# Mutations in an antibody Fv directed at a ChsH2 OB-fold protein

The target is the ChsH2 C-terminal OB-fold domain-containing protein from Chloroflexota.

Target sequence: MTIKKIVSVDPSRFKLNEVNPDEFKLIGYTCNECDIFIFGPATNCQKCTNADVTPVDFSGDATLHSYTLIKVAPAGWIGATPYILAEAELSEGPHVLAEIIGVDFDDLSVGIPLKIAYVIHDSDKVATAVYKWQVSK

Starting Fv sequence: VH: QVQLQQSGGGSVKPGGSLKLSCSASGFDVKNYWMSWVRQTPEKRLEWVASMDQSGTEYYPDTVKGRFTISRDTVKNIVYLQMSSLRSEDTAMYYCVRSSTDGVYWGQGTTVTVSS VL: DVLLTQTPLSLPVSLGEQASISCRSSQSLLDSDGDNWLEWYLQKPGQSPKLLIYKASNRFSGVPDRFSGSGSGTDFTLKISRVEAEDLGIYYCFQNEHRPWTFGGGTKLEIK

Predicted complex (target, then binder):
Amino acid sequence: MTIKKIVSVDPSRFKLNEVNPDEFKLIGYTCNECDIFIFGPATNCQKCTNADVTPVDFSGDATLHSYTLIKVAPAGWIGATPYILAEAELSEGPHVLAEIIGVDFDDLSVGIPLKIAYVIHDSDKVATAVYKWQVSK
Amino acid sequence: QVQLQQSGGGSVKPGGSLKLSCSASGFDVKNYWMSWVRQTPEKRLEWVASMDQSGTEYYPDTVKGRFTISRDTVKNIVYLQMSSLRSEDTAMYYCVRSSTDGVYWGQGTTVTVSS
Amino acid sequence: DVLLTQTPLSLPVSLGEQASISCRSSQSLLDSDGDNWLEWYLQKPGQSPKLLIYKASNRFSGVPDRFSGSGSGTDFTLKISRVEAEDLGIYYCFQNEHRPWTFGGGTKLEIK
């Protein structure tokens, strides 16, 4: 029973390590001029427009900024309904929207600590790693 | 070296429960797809459970709702919790580690379900 | 569910002969990348199954080159160019393109 190679749902935002899943990372850039962080792909700083940006791996630590319960999924959603959509603020600053798993909606409150996690959606075509939020312990 | 050491088999009556264990060494179970495959007395092979690296569980309809795969990544053990056992669940149960280019099987654990 | 049909069910051979085992799938096992998700396993008496071939034609590490897999889509063949005593046992094909993942019924390779 060999398995399919795992691919990132979005390689420009979520970097995989094929051997060690602890090295799956949210990624982006830092501006060398104004020291802000940018989630995902960037050629220039969003604040100062300078092109001097450097690739960075994010820690995966965040806090819950806002959340909502989605009862009717948009087209293309792979997963159960209802699900909880969370806006998390990374410790580095950028906000990242993803499903939060492993917690009941009524147990959430703004400001709780989160850590990046992932699930693997295995279809007939590919095995895809999708980043998710979990409550930190 | 990769080793899969299985335990927890035995005989039970229909409706009973058993928990099988698969102790892994030489690798971390969190980094691999782990599966359970059973072989009937007639020598037929049947896939019964998998867990991927993220902890997502997969089952065929024949055991769904009765069997649960789980793992302890600290002790490096994979489990199969079997409930509501039937005579057709009588088999040799194998723990299996999968990668993109390789597969390793444990030694097997016998489960017998009879009146 | 994908049905894998192996033929023959029993294959008596003399040592040194060629053996050929067929596996036919009720659905195509070819993915969009051109890979066929069919595997061959050998279970020797008293042992666990062991992987021989993955993706229809790739030999697993340590498998002798007298074993070869071929085929695509729905029709697959395992060939053993010169059967040795250590090759005796039950051969299974397996598919993992479509869930639930399924095995063939097995082919017993035995001495004539």
């Amino acid at each position: 029973m060999t398995i399919k190679k795992i691919v990132s749902v979005d390689p420009s935002r979520f970097k995989l390590n094929e051997v060690n899943p602890d090295e799956f990372k949210l990624i982006g850039y830092t501006c060398n001029e104004c020291d802000i962080f940018i989630f995902g792909p960037a050629t220039n700083c969003q604040k100062c427009t300078n092109a001097d940006v450097t690739p960075v791996d994010f820690s995966g630590d965040a806090t819950l900024h806002s959340y909502t319960l989605i009862k009717v999924a948009p087209a293309g959603w792979i997963g159960a309904t209802p699900y909880i959509l969370a806006e998390a603020e990374l410790s580095e600053g950028p906000h990242v929207l993803a499903e939060i798993i492993g917690v009941d909606f009524d147990d959430l409150s703004v400001g709780i600590p989160l850590k990046i996690a992932y699930v693997i959606h295995d279809s007939d075509k590919v095995a895809t790693a999708v980043y998710k939020w979990q409550v930190s312990k | 070296q990769v080793q899969l050491q299985q335990s927890g088999g035995g005989s039970v009556k229909p409706g009973g429960s058993l928990k099988l264990s698969c102790s892994a060494s030489g690798f971390d179970v969190k980094n691999y797809w782990m599966s359970w495959v059973r072989q009937t007395p007639e020598k037929r092979l049947e896939w019964v459970a998998s867990m991927d690296q993220s902890g997502t569980e997969y089952y065929p309809d024949t055991v769904k709702g009765r069997f649960t795969i789980s793992r302890d990544t600290v002790k490096n053990i994979v489990y199969l919790q079997m409930s509501s056992l039937r005579s057709e669940d009588t088999a040799m149960y194998y723990c299996v580690r999968s990668s993109t280019d390789g597969v390793y099987w444990g030694q097997g654990t016998t489960v017998t379900v009879s009146s | 569910d994908v049905l894998l049909t192996q033929t023959p069910l029993s294959l008596p051979v003399s040592l040194g002969e060629q053996a050929s085992i067929s596996c036919r799938s009720s659905q195509s096992l070819l993915d969009s990348d051109g890979d066929n998700w069919l595997e061959w396993y050998l279970q020797k008496p008293g042992q666990s199954p062991k992987l021989l071939i993955y993706k229809a034609s790739n030999r697993f590490s340590g498998v002798p080159d007298r074993f070869s897999g071929s085929g695509s889509g729905t029709d697959f063949t395992l060939k053993i160019s010169r059967v040795e005593a250590e090759d005796l046992g039950i051969y299974y094909c397996f598919q993992n393109e479509h869930r639930p993942w399924t095995f063939g019924g097995g082919t017993k390779l035995e001495i004539k």

All structures and outcomes described here are predicted by a model, and none comes from an experiment.

## The heavy-chain loops

Design 1 introduces H:Asn31Tyr and H:Gln53Trp (H: and L: mark the binder's heavy and light chains, each numbered sequentially; residues without a prefix are the target's). In the starting Fv, H:Asn31 of CDR-H1 rests against Pro21, and H:Gln53 of CDR-H2 against Ile120. The double mutant is a poorer predicted binder, so the starting Fv remains the parent sequence, the best so far and the basis for further mutations. The mutant cannot be placed reliably on the target, which leaves the cause unresolved.

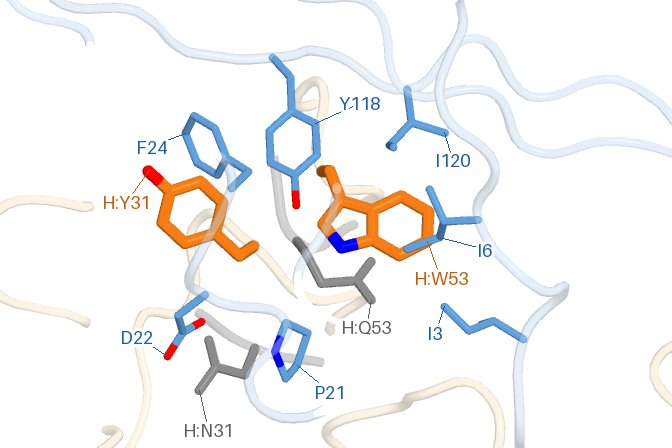
H:Gln53Trp and H:Asn31Tyr near Ile3, Ile6, Pro21, Phe24, Tyr118 and Ile120, with old side chains in gray, new ones in orange and target residues in blue. Here and below, any dashes link polar atoms that lie close in one sampled model; the text counts only contacts that most of the models share.

Design 2 pairs H:Thr56Ser in CDR-H2 with H:Ser99Gly in CDR-H3. H:Thr56 only grazes Val119 and Ile120, while H:Ser99 forms a main-chain hydrogen bond with the backbone of Ile3. The result is a poorer predicted binder, and neither mutation is kept. Its binding geometry is uncertain. Glycine can form the same backbone bond but may loosen the loop that presents it, although the two mutations are not tested separately.

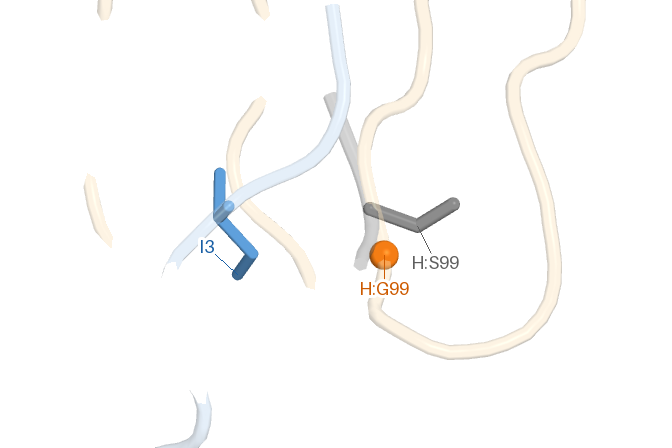
H:Ser99Gly beside target Ile3.

Design 3 combines H:Asp28Thr and H:Asn31Tyr in CDR-H1 with H:Glu57Thr in CDR-H2. Neither acidic residue has a consistent target contact, and H:Asn31 touches Pro21. This combination is a better predicted binder and becomes the parent sequence.

H:Thr28 hydrogen-bonds to Asp22 through both backbone and side chain, and H:Tyr31 lies against Pro21, Asp22, Phe24 and Tyr118. Neighboring H:Tyr32 now meets Pro21 and hydrogen-bonds to Asn20 and Asp22, while H:Thr57 finds no steady partner. The H:Lys30 salt bridge to Asp22 is lost, as are the contacts of H:Asp52 with Ile120 and H:Ser54 with Tyr118. Wider aromatic coverage and less negative charge near Asp22 plausibly outweigh these losses, but no single mutation can be credited.

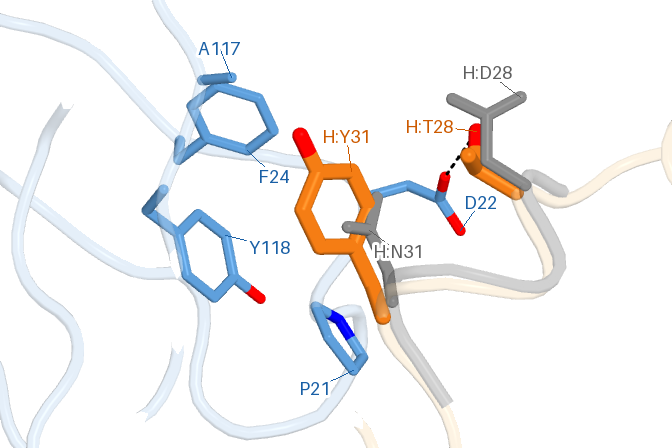
H:Asn31Tyr and H:Asp28Thr with target Pro21, Asp22, Phe24 and Tyr118, the old binder superimposed on the new pose.

Design 4 carries H:Gln53Tyr alone, replacing the glutamine that leans on Ile120. It is a poorer predicted binder than the parent sequence and is set aside. The tyrosine reaches Ile3 and Ile6 as well as Ile120, while H:Tyr32 loses its packing against Asp22. These contacts do not clearly explain the outcome; one possibility is that the hydroxyl sits poorly among the nonpolar side chains.

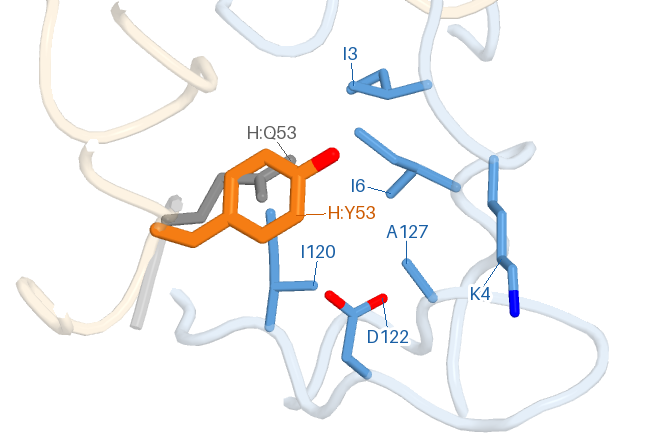
H:Gln53Tyr among target Ile3, Ile6, Ile120, Asp122 and Ala127.

Design 5 brings together H:Gln53Trp and, in CDR-H3, H:Asp101Tyr. In the parent sequence H:Gln53 contacts Ile120, and H:Asp101 lightly brushes Thr2 and Val19. A far better predicted binder results, and both mutations are carried forward.

H:Trp53 spans Ile3, Lys4, Ile6, Ile120, Asp122 and Ala127, and H:Tyr101 settles against Glu18. H:Tyr31 gains a hydrogen bond to the Tyr118 backbone, H:Thr100 switches its hydrogen bond from the backbone of Glu18 to that of Lys4, and L:Trp37 loses contact with Lys4. The broad indole probably suits this largely hydrophobic patch, and removing a carboxylate near Glu18 may also help; their shares cannot be separated. The parent sequence now contains both mutations from design 1, which suggests that their value depends on the surrounding residues.

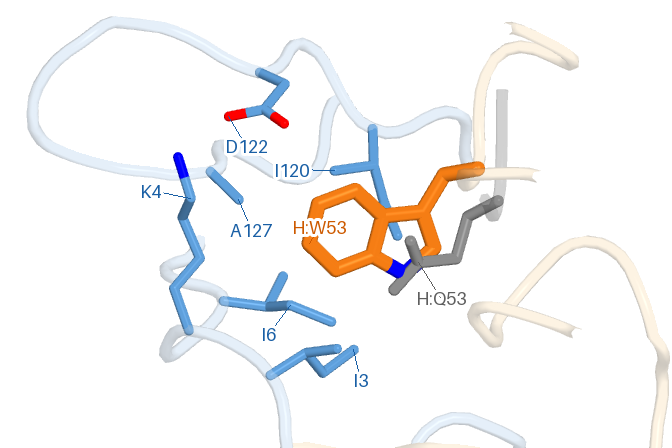
H:Gln53Trp with target Ile3, Lys4, Ile6, Ile120, Asp122 and Ala127.

## CDR-H1 and the pocket around the target's N-terminus

In design 6, H:Tyr32Phe removes the hydroxyl from a residue that contacts Pro21 and hydrogen-bonds to Asp22. The change makes for a poorer predicted binder, so tyrosine stays. Phenylalanine still meets Pro21 but cannot form the hydrogen bond. Elsewhere, H:Tyr31 loses contact with Pro21 and H:Trp47 gains one with Met1. The missing bond to Asp22 is the likeliest cause.

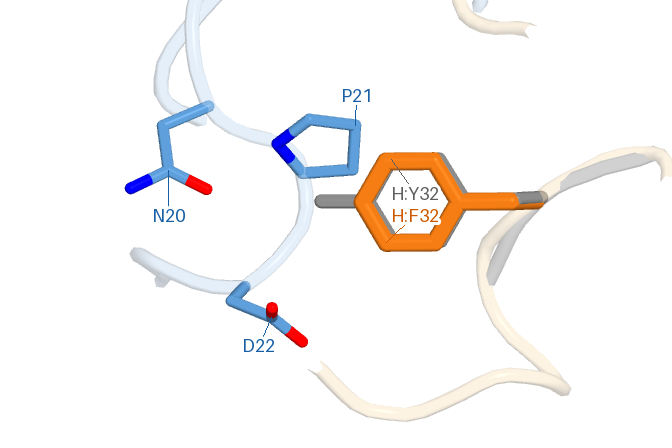
H:Tyr32Phe next to target Asn20, Pro21 and Asp22.

Design 7 makes the CDR-H1 mutation H:Phe27Arg, at a residue in only marginal contact with Asp22. Compared with the parent sequence it is a poorer predicted binder, and it is not retained. The arginine lies along Asn20, Asp22 and Glu23 and forms salt bridges with both acids, while H:Tyr32 gains contact with Asn20 and H:Val96 with Met1. However, H:Thr28 trades its hydrogen bonds to Asp22 for simple packing, and H:Trp53 loses Asp122. The new salt bridges may not repay the displaced hydrogen bonds, and the phenylalanine may also help to shape the loop.

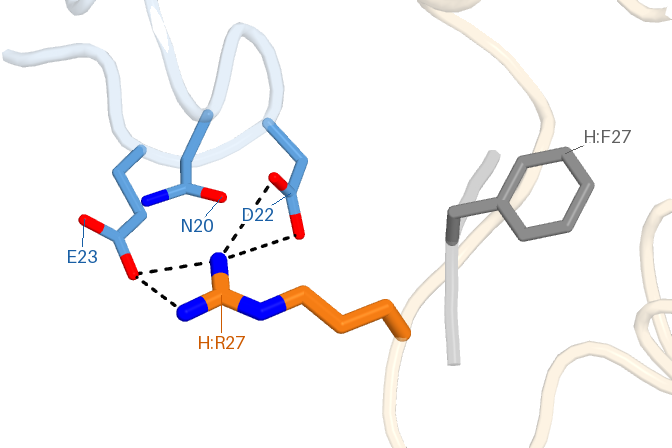
H:Phe27Arg with target Asn20, Asp22 and Glu23.

Design 8 comprises H:Lys30Asn, H:Tyr31Gly and the CDR-L1 mutation L:Glu39Leu. H:Lys30 hydrogen-bonds to Gln134, and H:Tyr31 covers Pro21, Asp22, Phe24 and Tyr118. L:Glu39 sits against Met1 and Thr2, hydrogen-bonding to the backbone of both and to the Thr2 side chain. The triple mutant is a far poorer predicted binder and is discarded. No dependable pose emerges from which to read contacts. Glycine removes the aromatic ring and leucine cannot reproduce the glutamate's hydrogen bonds, so either could be costly, as could the shorter side chain at H:30.

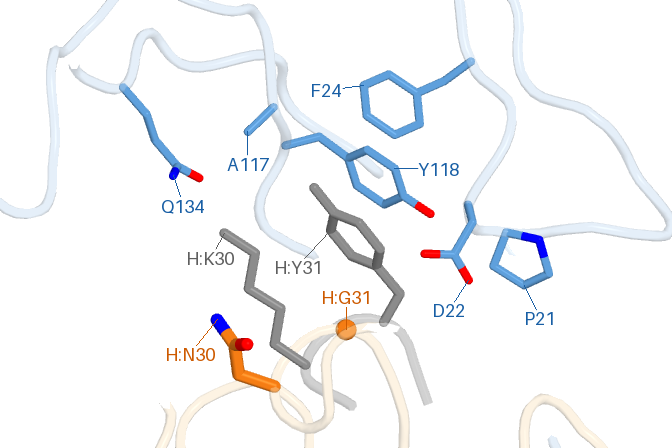
H:Tyr31Gly and H:Lys30Asn overlaid on the earlier pose, with target Pro21, Asp22, Phe24, Tyr118 and Gln134.

Design 9 shortens two side chains through H:Ser35Gly and L:Glu39Asp. H:Ser35 of CDR-H1 touches Met1, and L:Glu39 holds both Met1 and Thr2. Together the mutations give a poorer predicted binder, leaving the parent sequence unchanged. Aspartate preserves the hydrogen bonds to the target backbone but loses the packing and the bond to the Thr2 side chain. Glycine makes no lasting contact, although H:Val96 now reaches Met1. A looser pocket around the N-terminus is a reasonable explanation, with either mutation potentially responsible.

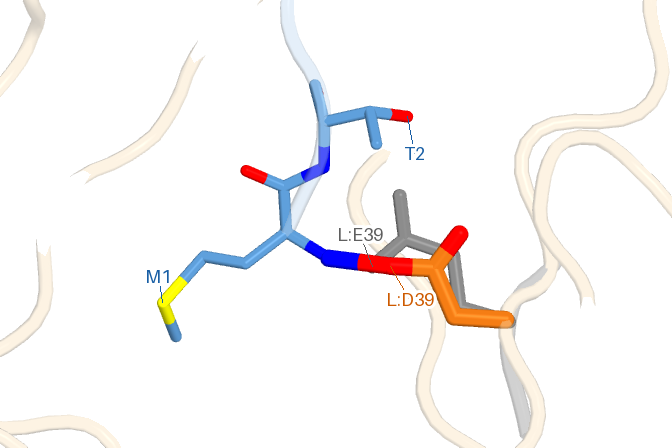
L:Glu39Asp beside target Met1 and Thr2.

Design 10 has the single mutation H:Tyr31Asp, replacing the residue that covers Pro21, Asp22, Phe24 and Tyr118 and bonds to the Tyr118 backbone. It is a far poorer predicted binder and is dropped. The model does not settle on a bound arrangement. Aspartate presumably leaves the nonpolar surface uncovered while bringing a like charge close to Asp22.

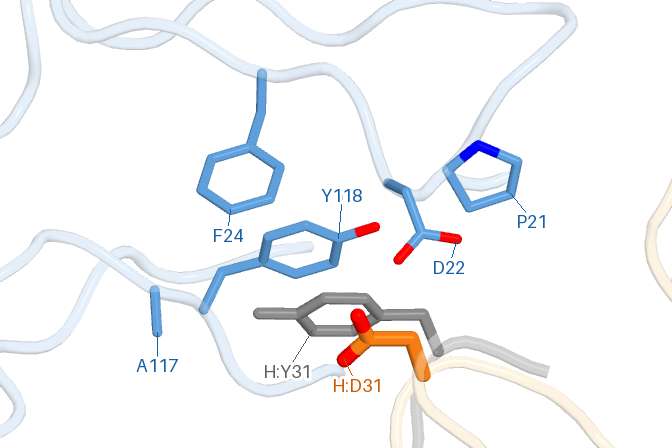
H:Tyr31Asp overlaid on the earlier pose, with target Pro21, Asp22, Phe24 and Tyr118.

Design 11, H:Tyr31Met, exchanges the same ring, with the same contacts, for a flexible nonpolar chain. This too yields a far poorer predicted binder, and tyrosine is kept. Methionine touches Pro21 and Tyr118 but misses Asp22 and Phe24, and the bond to the Tyr118 backbone disappears. H:Tyr32 also loses its hydrogen bond to Asp22, while L:Trp37 regains Lys4. Hydrophobicity alone appears insufficient here; a flat ring may both fill the site and steady its neighbor.

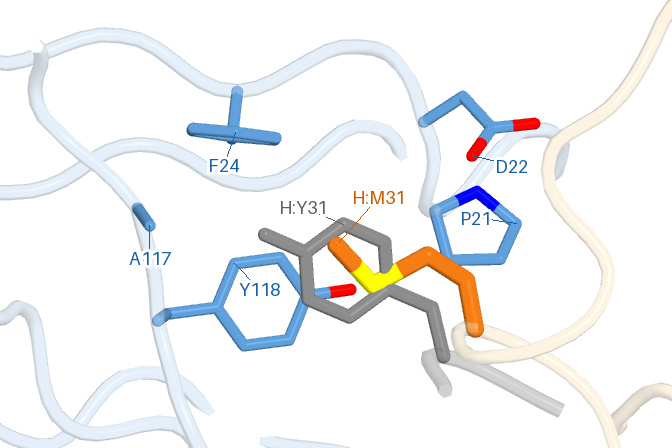
H:Tyr31Met with target Pro21, Asp22, Phe24, Ala117 and Tyr118.

## The CDR-H3 edge and the aromatic contacts

Design 12 introduces H:Gly102Ser at a CDR-H3 position that only skims Thr2. The serine variant is a better predicted binder and takes over as the parent sequence. Its contact with Thr2 is just as faint, and H:Tyr31 loses its hydrogen bond to the Tyr118 backbone, so the contacts do not account for the gain. Serine may restrict the loop's flexibility.

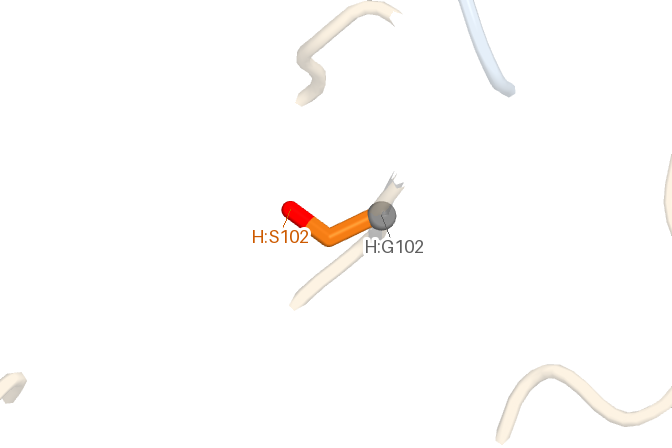
H:Gly102Ser, with no target residue near enough to be drawn.

In design 13, H:Tyr31Phe takes the hydroxyl off the ring that lies against Pro21, Asp22, Phe24 and Tyr118. The outcome is a poorer predicted binder, and the mutation is not adopted. Phenylalanine keeps all of those contacts, but H:Lys30 loses its hydrogen bond to Gln134. The setback is milder than with aspartate or methionine, consistent with the ring doing much of the work. Because H:Tyr31 has no hydrogen bond to the target in the parent sequence, the hydroxyl's contribution may be indirect.

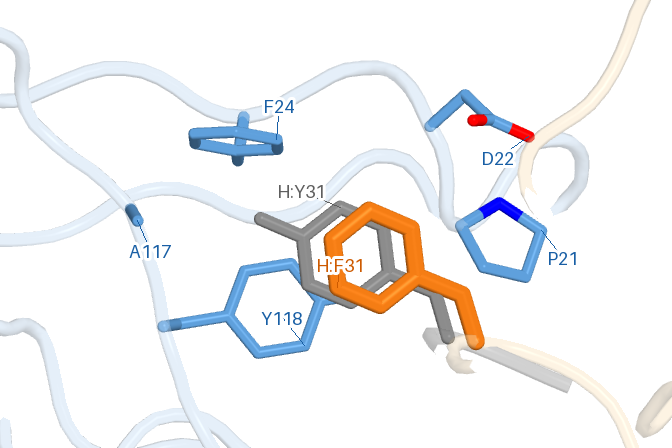
H:Tyr31Phe among target Pro21, Asp22, Phe24, Ala117 and Tyr118.

Design 14 couples H:Trp53Ile with L:Ser32Asp in CDR-L1. H:Trp53 covers Ile3, Ile6, Ile120, Asp122 and Ala127, whereas L:Ser32 scarcely reaches Lys125. This pair produces a poorer predicted binder, and the parent sequence stands. Isoleucine retains only Ile120, and the aspartate remains at the fringe of Lys125 without forming a salt bridge. H:Thr28 loses its side-chain hydrogen bond to Asp22, although H:Tyr32 gains packing with Asp22 and H:Ser99 with Pro21. Reduced coverage of the hydrophobic patch is the probable cause, but the light-chain mutation may contribute.

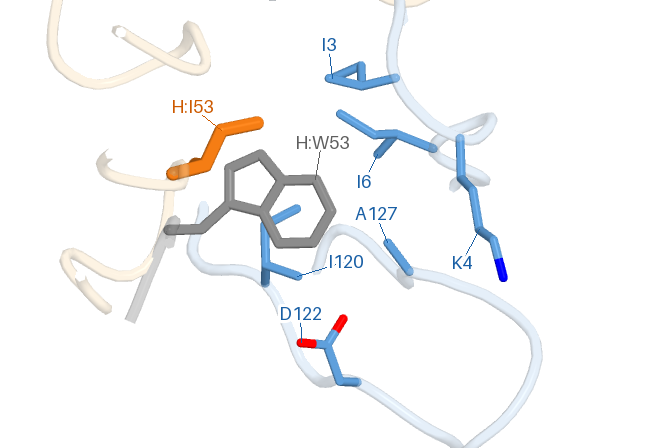
H:Trp53Ile with target Ile3, Ile6, Ile120, Asp122 and Ala127.

## The complete interface

Design 12 is the best overall and a far better predicted binder than the starting Fv, with a confidently modelled interface. It carries H:Asp28Thr, H:Asn31Tyr, H:Gln53Trp, H:Glu57Thr, H:Asp101Tyr and H:Gly102Ser, and its light chain is unchanged.

Final Fv sequence: VH: QVQLQQSGGGSVKPGGSLKLSCSASGFTVKYYWMSWVRQTPEKRLEWVASMDWSGTTYYPDTVKGRFTISRDTVKNIVYLQMSSLRSEDTAMYYCVRSSTYSVYWGQGTTVTVSS VL: DVLLTQTPLSLPVSLGEQASISCRSSQSLLDSDGDNWLEWYLQKPGQSPKLLIYKASNRFSGVPDRFSGSGSGTDFTLKISRVEAEDLGIYYCFQNEHRPWTFGGGTKLEIK

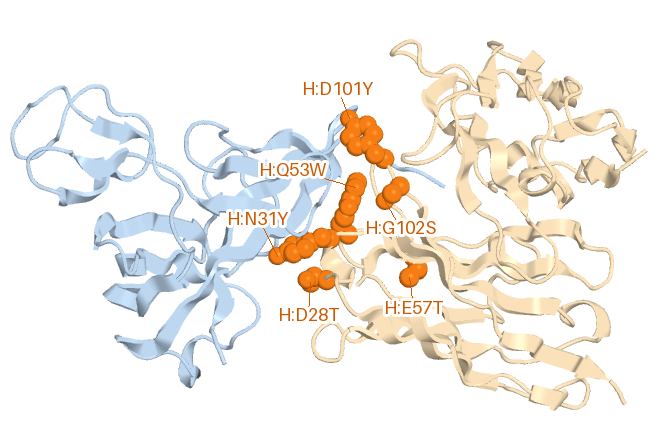
The whole final complex, with the target in pale blue, the binder in pale orange and side chains that differ from the start as orange spheres.

The predictions favor aromatic coverage of two target patches. The surface formed by Pro21, Phe24 and Tyr118 prefers tyrosine at H:31, where phenylalanine is poorer and methionine or aspartate far poorer. The patch around Ile3, Ile6 and Ile120 is covered best by tryptophan at H:53, whose benefit appears alongside H:Tyr101 and the design 3 mutations. Around Asp22, neutral hydrogen-bond donors, H:Thr28 and H:Tyr32, are favored.

The predictions also favor keeping the target's N-terminus enclosed. L:Glu39, L:Tyr41, L:Asn96, H:Ser98 and H:Ser99 hydrogen-bond to its backbone, while H:Ser35, H:Val37, H:Val103 and L:Phe94 surround Met1. Nearby, serine is preferred to glycine at H:102. Changes to avoid are trimming this pocket, shrinking the aromatic side chains, placing an acid at H:31, and adding salt bridges at the expense of the existing hydrogen bonds to Asp22.